Biochemist: What surface of the target does the binder cover?

Structural biologist: A patch of helices on a HEAT repeat domain-containing protein from Thermoflexus, where an exposed tryptophan and a histidine lie among charged side chains. Every structure and outcome here is computed, not measured.

Biochemist: The target sequence is: MSPQASADPEIKRYLRDLGSSNPDRVRAAREALAALGAPALEALIAVLQEEEDSLRWEAVKALRDLGDPRAAPLFIRLLLEDPNPGVRWLAAEGLLRLDETGLQALLEALVHHSDSPWLREGARHVLKALAARGHRTELLPVLEAMDGLEPALTVPPAAQRALDSIFGHGSTA

The starting binder, our first working design, is: MKVTKEEFKRFVEAVVEELKKLGDPFATERFLESVLNFLVKEGLIPDEPEVVDEYELIIFEYAIDW

Predicted complex (target, then binder):
Amino acid sequence: MSPQASADPEIKRYLRDLGSSNPDRVRAAREALAALGAPALEALIAVLQEEEDSLRWEAVKALRDLGDPRAAPLFIRLLLEDPNPGVRWLAAEGLLRLDETGLQALLEALVHHSDSPWLREGARHVLKALAARGHRTELLPVLEAMDGLEPALTVPPAAQRALDSIFGHGSTA
Amino acid sequence: MKVTKEEFKRFVEAVVEELKKLGDPFATERFLESVLNFLVKEGLIPDEPEVVDEYELIIFEYAIDW
């Protein structure tokens, strides 16, 4: 967390309000943090490492709404490790909102961590949504591999081919 | 008899409201997708990729606010 962001009394107040028992106050704080943009990013990330499920859930929702691509590695980590399926769902939604940046991070994670059932579950959600939007040719093979017999073995090469097709080979031109 | 997008939307809204109580949004999504696949197989929704994608989007949009 940057010293300027952590010292900002407005940000500190909004973070406190995320823990309020008043749902209107929680919603207003979440919306205010998302509207602040980059100054809120590091403060929200810090909440994820120190707090209980409900506060963590609200912080991830704010990070999703913020839409800052620097959160992509965090969303991937949450898909891999967070025990709360609601938090993992919000992380998947965060990647989806980041569009191309989220897709790239997710495919890279699938290359290396496809033995994780939680990662595959979140990836299925994101990739189905993006395939419906127009990446169908590149993403269907990844989705088919995830539903197959040995996804830990078959998803990584399918994800690598999708990465190369969408982000990689054409970039050398 | 056909299932319109408006009828499917109301169904998705009702299911999401009930299944939120179970706390597993991934299971909710898979259930709704299973219902959609059934409706397509029975001919109640046209089995055309473009059309099925529109119904799938309804599921995604309502799940987004989990």
């Amino acid at each position: 967390m940057s010293p300027q962001a952590s010292a900002d009394p407005e940000i500190k107040r909004y973070l406190r309000d995320l823990g309020s028992s008043n749902p209107d106050r929680v919603r207003a704080a979440r919306e205010a943090l998302a509207a602040l943009g980059a100054p809120a990013l590091e403060a929200l990330i810090a909440v994820l490492q120190e707090e209980e499920d409900s506060l963590r859930w609200e912080a991830v929702k704010a990070l999703r709404d913020l839409g800052d691509p620097r959160a992509a590695p965090l969303f991937i980590r949450l898909l891999l490790e967070d025990p709360n399926p609601g938090v993992r769902w919000l992380a998947a939604e965060g990647l989806l909102r980041l569009d191309e940046t989220g897709l790239q991070a997710l495919l890279e994670a699938l290359v290396h961590h496809s033995d994780s059932p939680w990662l595959r579950e979140g990836a299925r959600h994101v990739l189905k949504a993006l395939a419906a939007r127009g990446h169908r040719t590149e993403l269907l093979p990844v989705l088919e591999a995830m539903d197959g017999l040995e996804p830990a073995l078959t998803v990584p090469p399918a994800a690598q081919r999708a990465l190369d097709s969408i982000f990689g080979h054409g970039s050398t031109a | 008899m056909k299932v319109t997008k408006e009828e499917f939307k109301r169904f998705v809204e009702a299911v999401v409201e009930e299944l939120k109580k179970l706390g597993d949004p991934f299971a909710t999504e898979r259930f709704l997708e299973s219902v959609l696949n059934f409706l397509v197989k029975e001919g109640l929704i046209p089995d055309e990729p473009e059309v099925v994608d529109e119904y799938e989007l309804i599921i995604f949009e309502y799940a987004i606010d989990w």

If the binder carries F26K, is it predicted to be stronger or weaker?

Structural biologist: Weaker. F26, on the binder's second helix, rests against target R88, W89, E121 and G122. With lysine, the binder cannot be placed reliably, probably because a flexible, charged chain replaces the ring's broad nonpolar face.

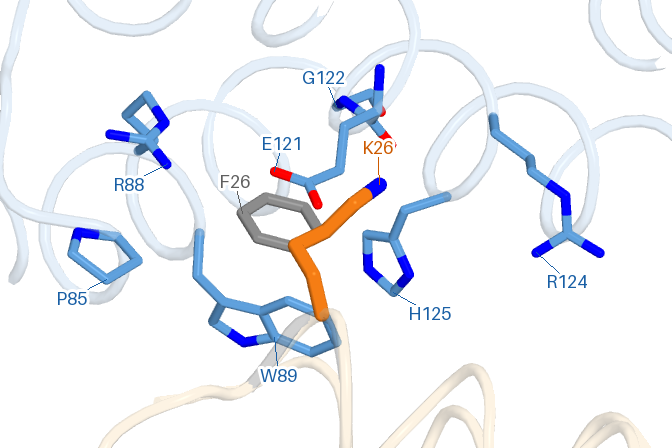
F26K laid onto the earlier pose near target R88, W89 and E121, with the old side chain gray, the new one orange and target residues blue. Throughout, dashed lines are the polar contacts of just the one model drawn; the text counts only contacts that most of the models share.

Biochemist: Does F26K with A63T help or hurt the predicted binding?

Structural biologist: It hurts badly. A63, on the binder's third helix, also touches target W89, so both swaps put polar groups beside that ring. The pose is again uncertain, leaving threonine's own role unclear.

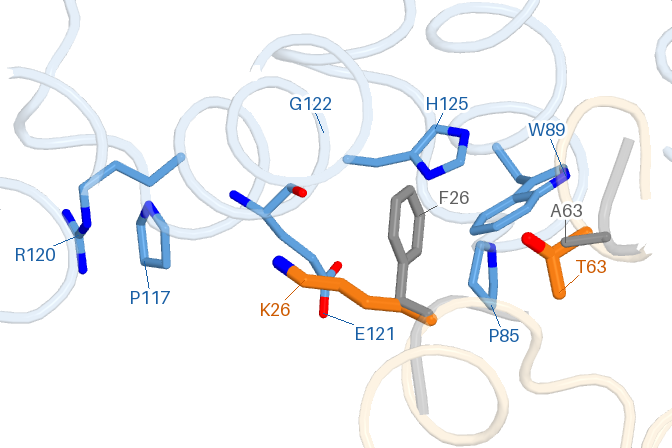
F26K and A63T laid onto the earlier pose near target W89, E121 and H125.

Biochemist: What is the expected affinity change for E56Q with I64M?

Structural biologist: None to speak of. On the third helix, glutamine trades a salt bridge to target K128 for a glancing contact, while methionine leans on target E93, which isoleucine only grazed. The effects may be small or may cancel. The working design stays.

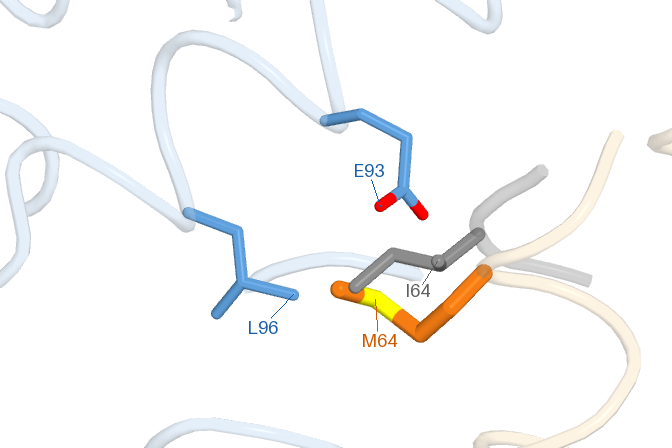
I64M beside target E93 and L96.

Biochemist: Does P25R with E56L weaken the modelled binding?

Structural biologist: Yes, and the binder's placement becomes doubtful. P25, on the second helix, nestles against target P85, G86 and W89, where a long, charged arginine may fit poorly. But leucine also removes the charge that paired with target K128, so either swap could be responsible.

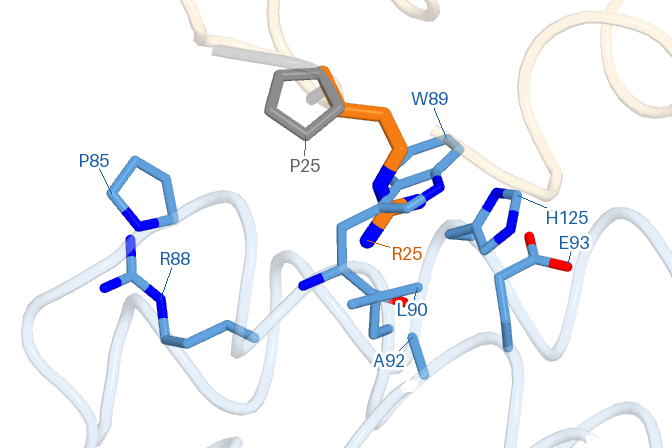
P25R laid onto the earlier pose near target P85, R88 and W89.

Biochemist: With E56Y and F60V, would you predict a stronger or weaker binder?

Structural biologist: Stronger. Tyrosine replaces the salt bridge by lying against target K128 and A129. A helical turn away, F60 touched target H125 and A129, and valine keeps A129. Binder L57 also reaches target A132. Shifting the bulk along the helix may seat it better, though neither swap earns the credit alone. Both enter the working design.

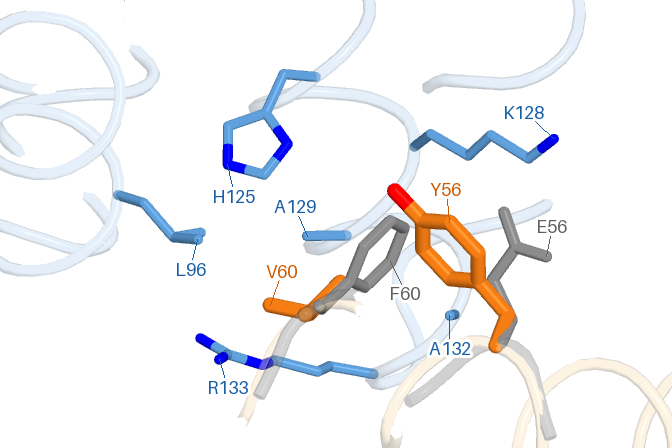
E56Y and F60V near target H125, K128, A129 and A132.

Biochemist: Is A63L predicted to help or hurt?

Structural biologist: It helps, and is kept. Both residues touch target W89 and hydrogen-bond to it through the backbone, but leucine plausibly covers more of the ring. Binder D65 also gains a salt bridge to target R64, while binder V60 loses touch with target A129.

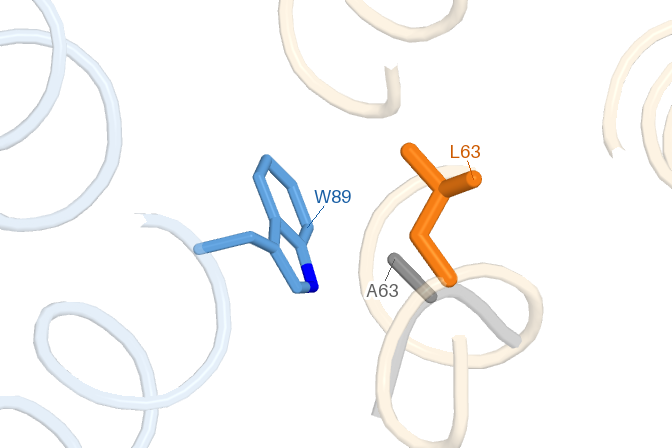
A63L beside target W89.

Biochemist: What affinity change do you expect from L63V?

Structural biologist: A large decrease. Valine still meets target W89, but the backbone hydrogen bond disappears, and binder P25 and Y56 part from target P85 and A129, respectively. New contacts from binder V60 and I64 do not compensate. Branching next to the backbone may sit awkwardly in this helix.

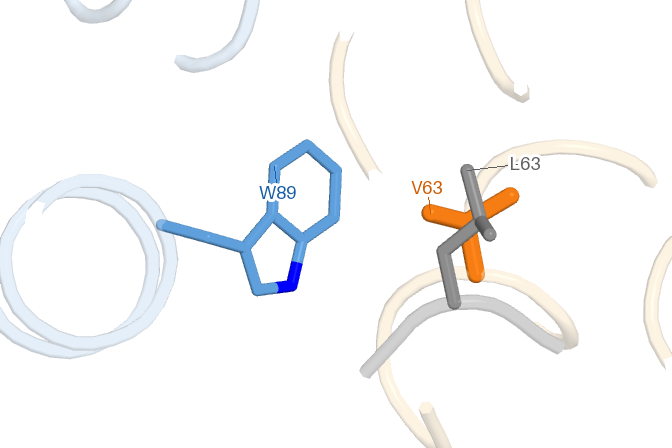
L63V beside target W89.

Biochemist: Does I64A weaken binding in the prediction?

Structural biologist: No, it strengthens it, and joins the working design. Either residue hydrogen-bonds through its backbone to the target's R64, so the contacts do not explain the gain. Alanine's preference for helices might contribute.

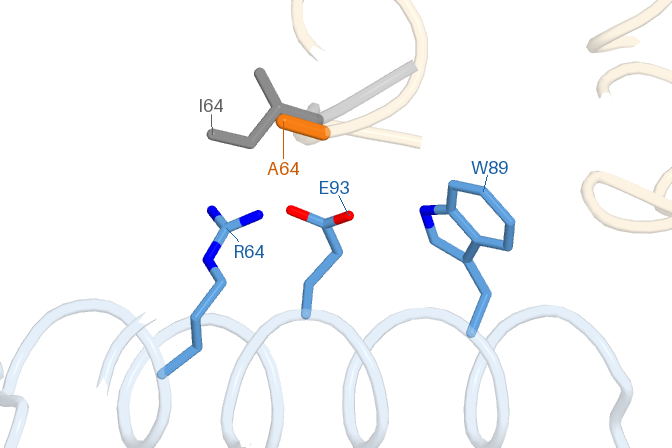
I64A near target R64, W89 and E93.

Biochemist: Would F26L make a stronger or weaker binder, as modelled?

Structural biologist: Much weaker. Leucine keeps target W89 and E121 and picks up H125, but gives up R88 and G122. Binder E29 also leaves target W89, and binder L63 loses its hydrogen bond there. Being nonpolar seems insufficient, and the flat ring may help position the surrounding interface.

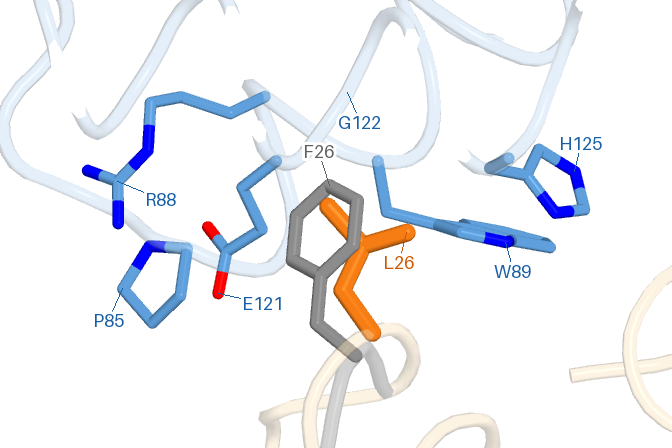
F26L among target R88, W89, E121, G122 and H125.

Biochemist: Does A64L help or hurt, by the prediction?

Structural biologist: It hurts. The backbone bond to target R64 survives, but binder D65 loses its salt bridge to that arginine, and binder P25 slips off target P85. The extra bulk may nudge the binder out of position.

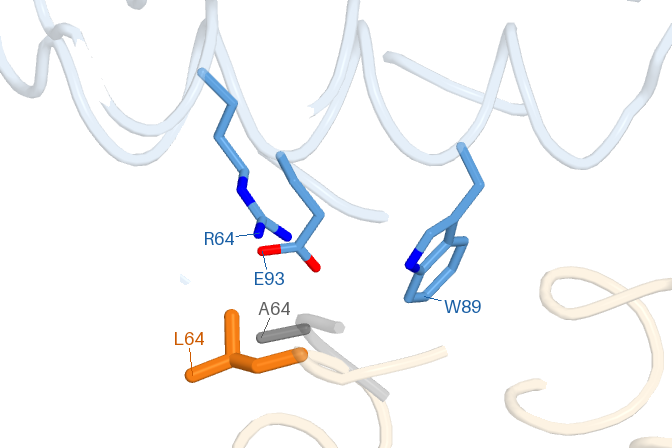
A64L near target R64, W89 and E93.

Biochemist: What is the expected affinity change for D24L with F26L?

Structural biologist: A large decrease. D24, in the loop before the second helix, brushes target P85, whereas leucine there finds no lasting partner. L26 again misses target R88 and G122, and binder P25 loses target P85 and G86. F26L alone was already costly, so this says little about D24L.

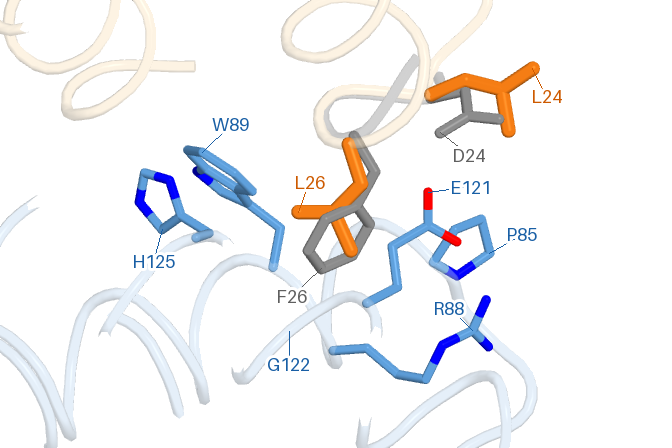
D24L and F26L near target P85, R88 and W89.

Biochemist: Is L63F predicted to weaken binding?

Structural biologist: Yes, greatly. Phenylalanine still contacts target W89 but, like valine, loses the backbone hydrogen bond. Alanine and leucine both allowed that bond, which suggests that shape matters here more than added nonpolar surface.

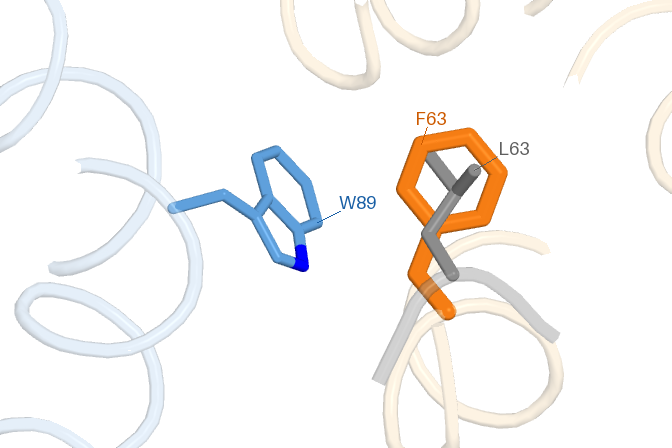
L63F beside target W89.

Biochemist: With R30Y, would you expect a stronger or weaker binder?

Structural biologist: Neither; it is comparable to before. R30, on the second helix, lies against target R124, putting two positive charges together. Tyrosine removes that pairing but makes no consistent contact, so the relief and the loss may balance. The working design keeps R30.

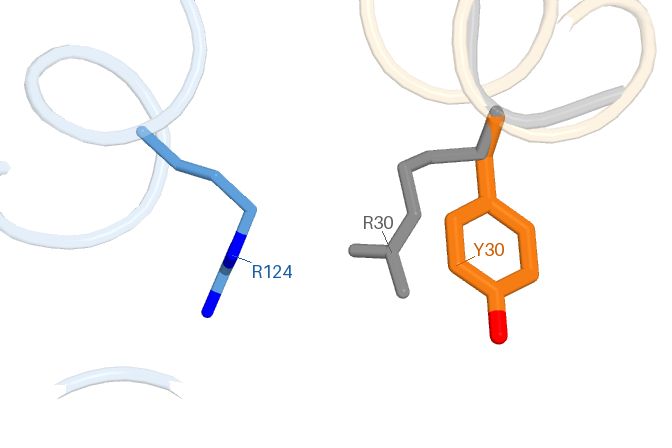
R30Y near target R124.

Biochemist: Does Y56Q help or hurt the computed binding?

Structural biologist: It hurts a great deal. In the working design, tyrosine spans target K128, A129 and A132, while glutamine only skims K128. Binder L57 and V60 also lose target R133 and H125, respectively. The lysine's carbon chain and the alanines probably offer a nonpolar shelf that suits a ring.

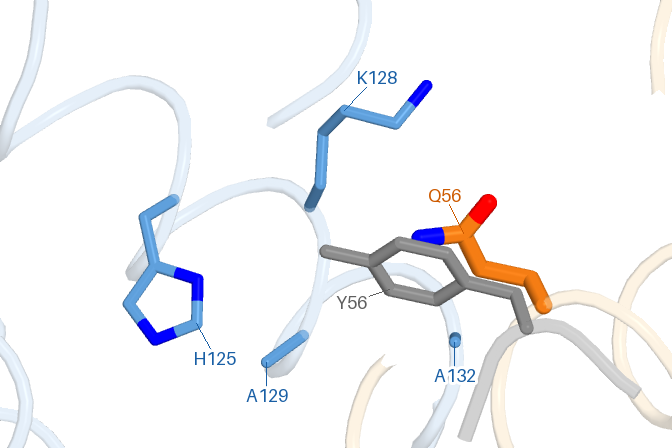
Y56Q near target H125, K128, A129 and A132.

Biochemist: What affinity change is expected for E29Q with R30E?

Structural biologist: A decrease. On the second helix, glutamine preserves E29's contacts with target W89 and H125, including the hydrogen bond to the histidine. Reversing the charge at binder position 30 exchanges one unfavorable neighbor, target R124, for another, target E121. Binder Y56 and V60 lose contacts too. Repulsion may contribute, but the swaps cannot be separated.

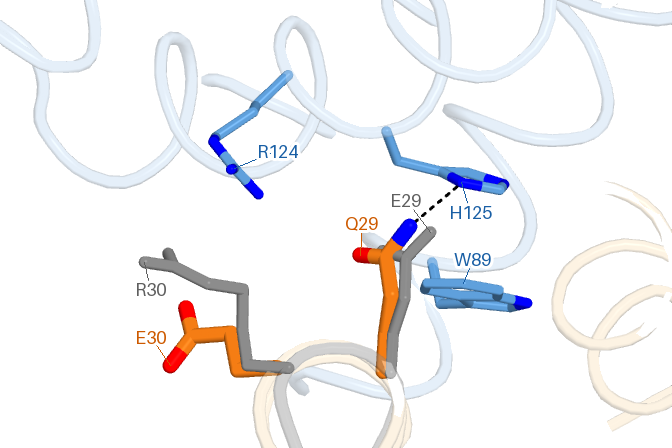
E29Q and R30E near target W89, R124 and H125.

Biochemist: Does R30M with A64L weaken the predicted binding?

Structural biologist: Yes, sharply. Methionine leaves target R124 without settling on anything else. Leucine keeps the backbone bond to target R64, but binder P25 and W66 lose target P85 and W89, respectively. A64L was unfavorable alone, and methionine may add to the cost.

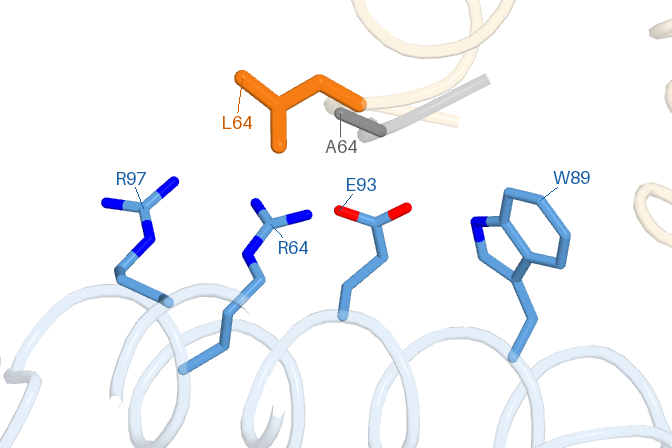
A64L near target R64, W89, E93 and R97.

Biochemist: With P49Q and Y62E, is the binder predicted to be stronger or weaker?

Structural biologist: Stronger, and both are kept. Both sit on the third helix, where neither original residue holds onto the target. Q49 now reaches target R136, while E62 stays clear of the interface. The new contact may help, but an indirect effect of Y62E is also possible.

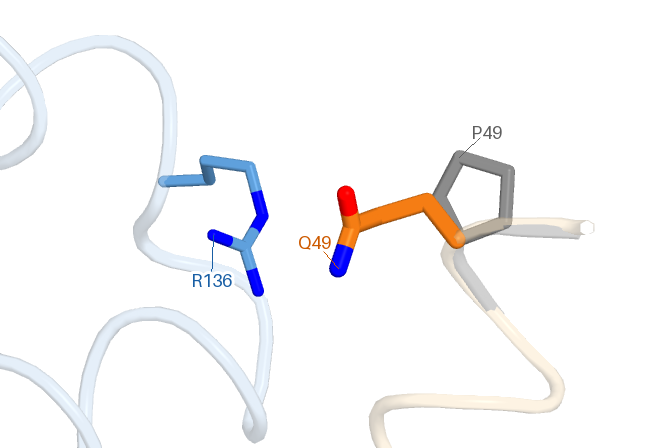
P49Q beside target R136.

Biochemist: Which design comes out best overall?

Structural biologist: That one, with P49Q, E56Y, F60V, Y62E, A63L and I64A. It is predicted to bind far better than the start, with a confidently modelled interface.

Its sequence is: MKVTKEEFKRFVEAVVEELKKLGDPFATERFLESVLNFLVKEGLIPDEQEVVDEYYLIIVEELADW

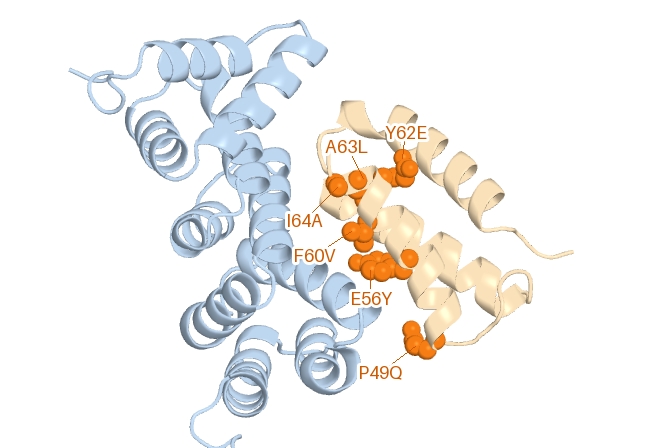
The final complex, with the target pale blue, the binder pale orange and side chains that differ from the start as orange spheres.

Biochemist: So what does this target want from a binder?

Structural biologist: The predictions favor surrounding target W89 with binder P25, F26, E29, L63 and W66. The clearest preferences are phenylalanine at binder position 26 and leucine at 63, with its backbone hydrogen bond intact. They also favor tyrosine at 56, across target K128 and A132, and a small alanine at 64, next to D65's salt bridge with target R64.

Around these, binder E33 pairs with target R124 and K128, and binder D53 with target R136, though neither was varied. Binder Q49, V60 and E62 are supported only as parts of paired swaps.

The predictions argue against lysine or leucine at binder position 26, valine or phenylalanine at 63, leucine at 64, and replacing Y56 with glutamine. Removing the positive charge at 30 brings no predicted gain in any variant tried.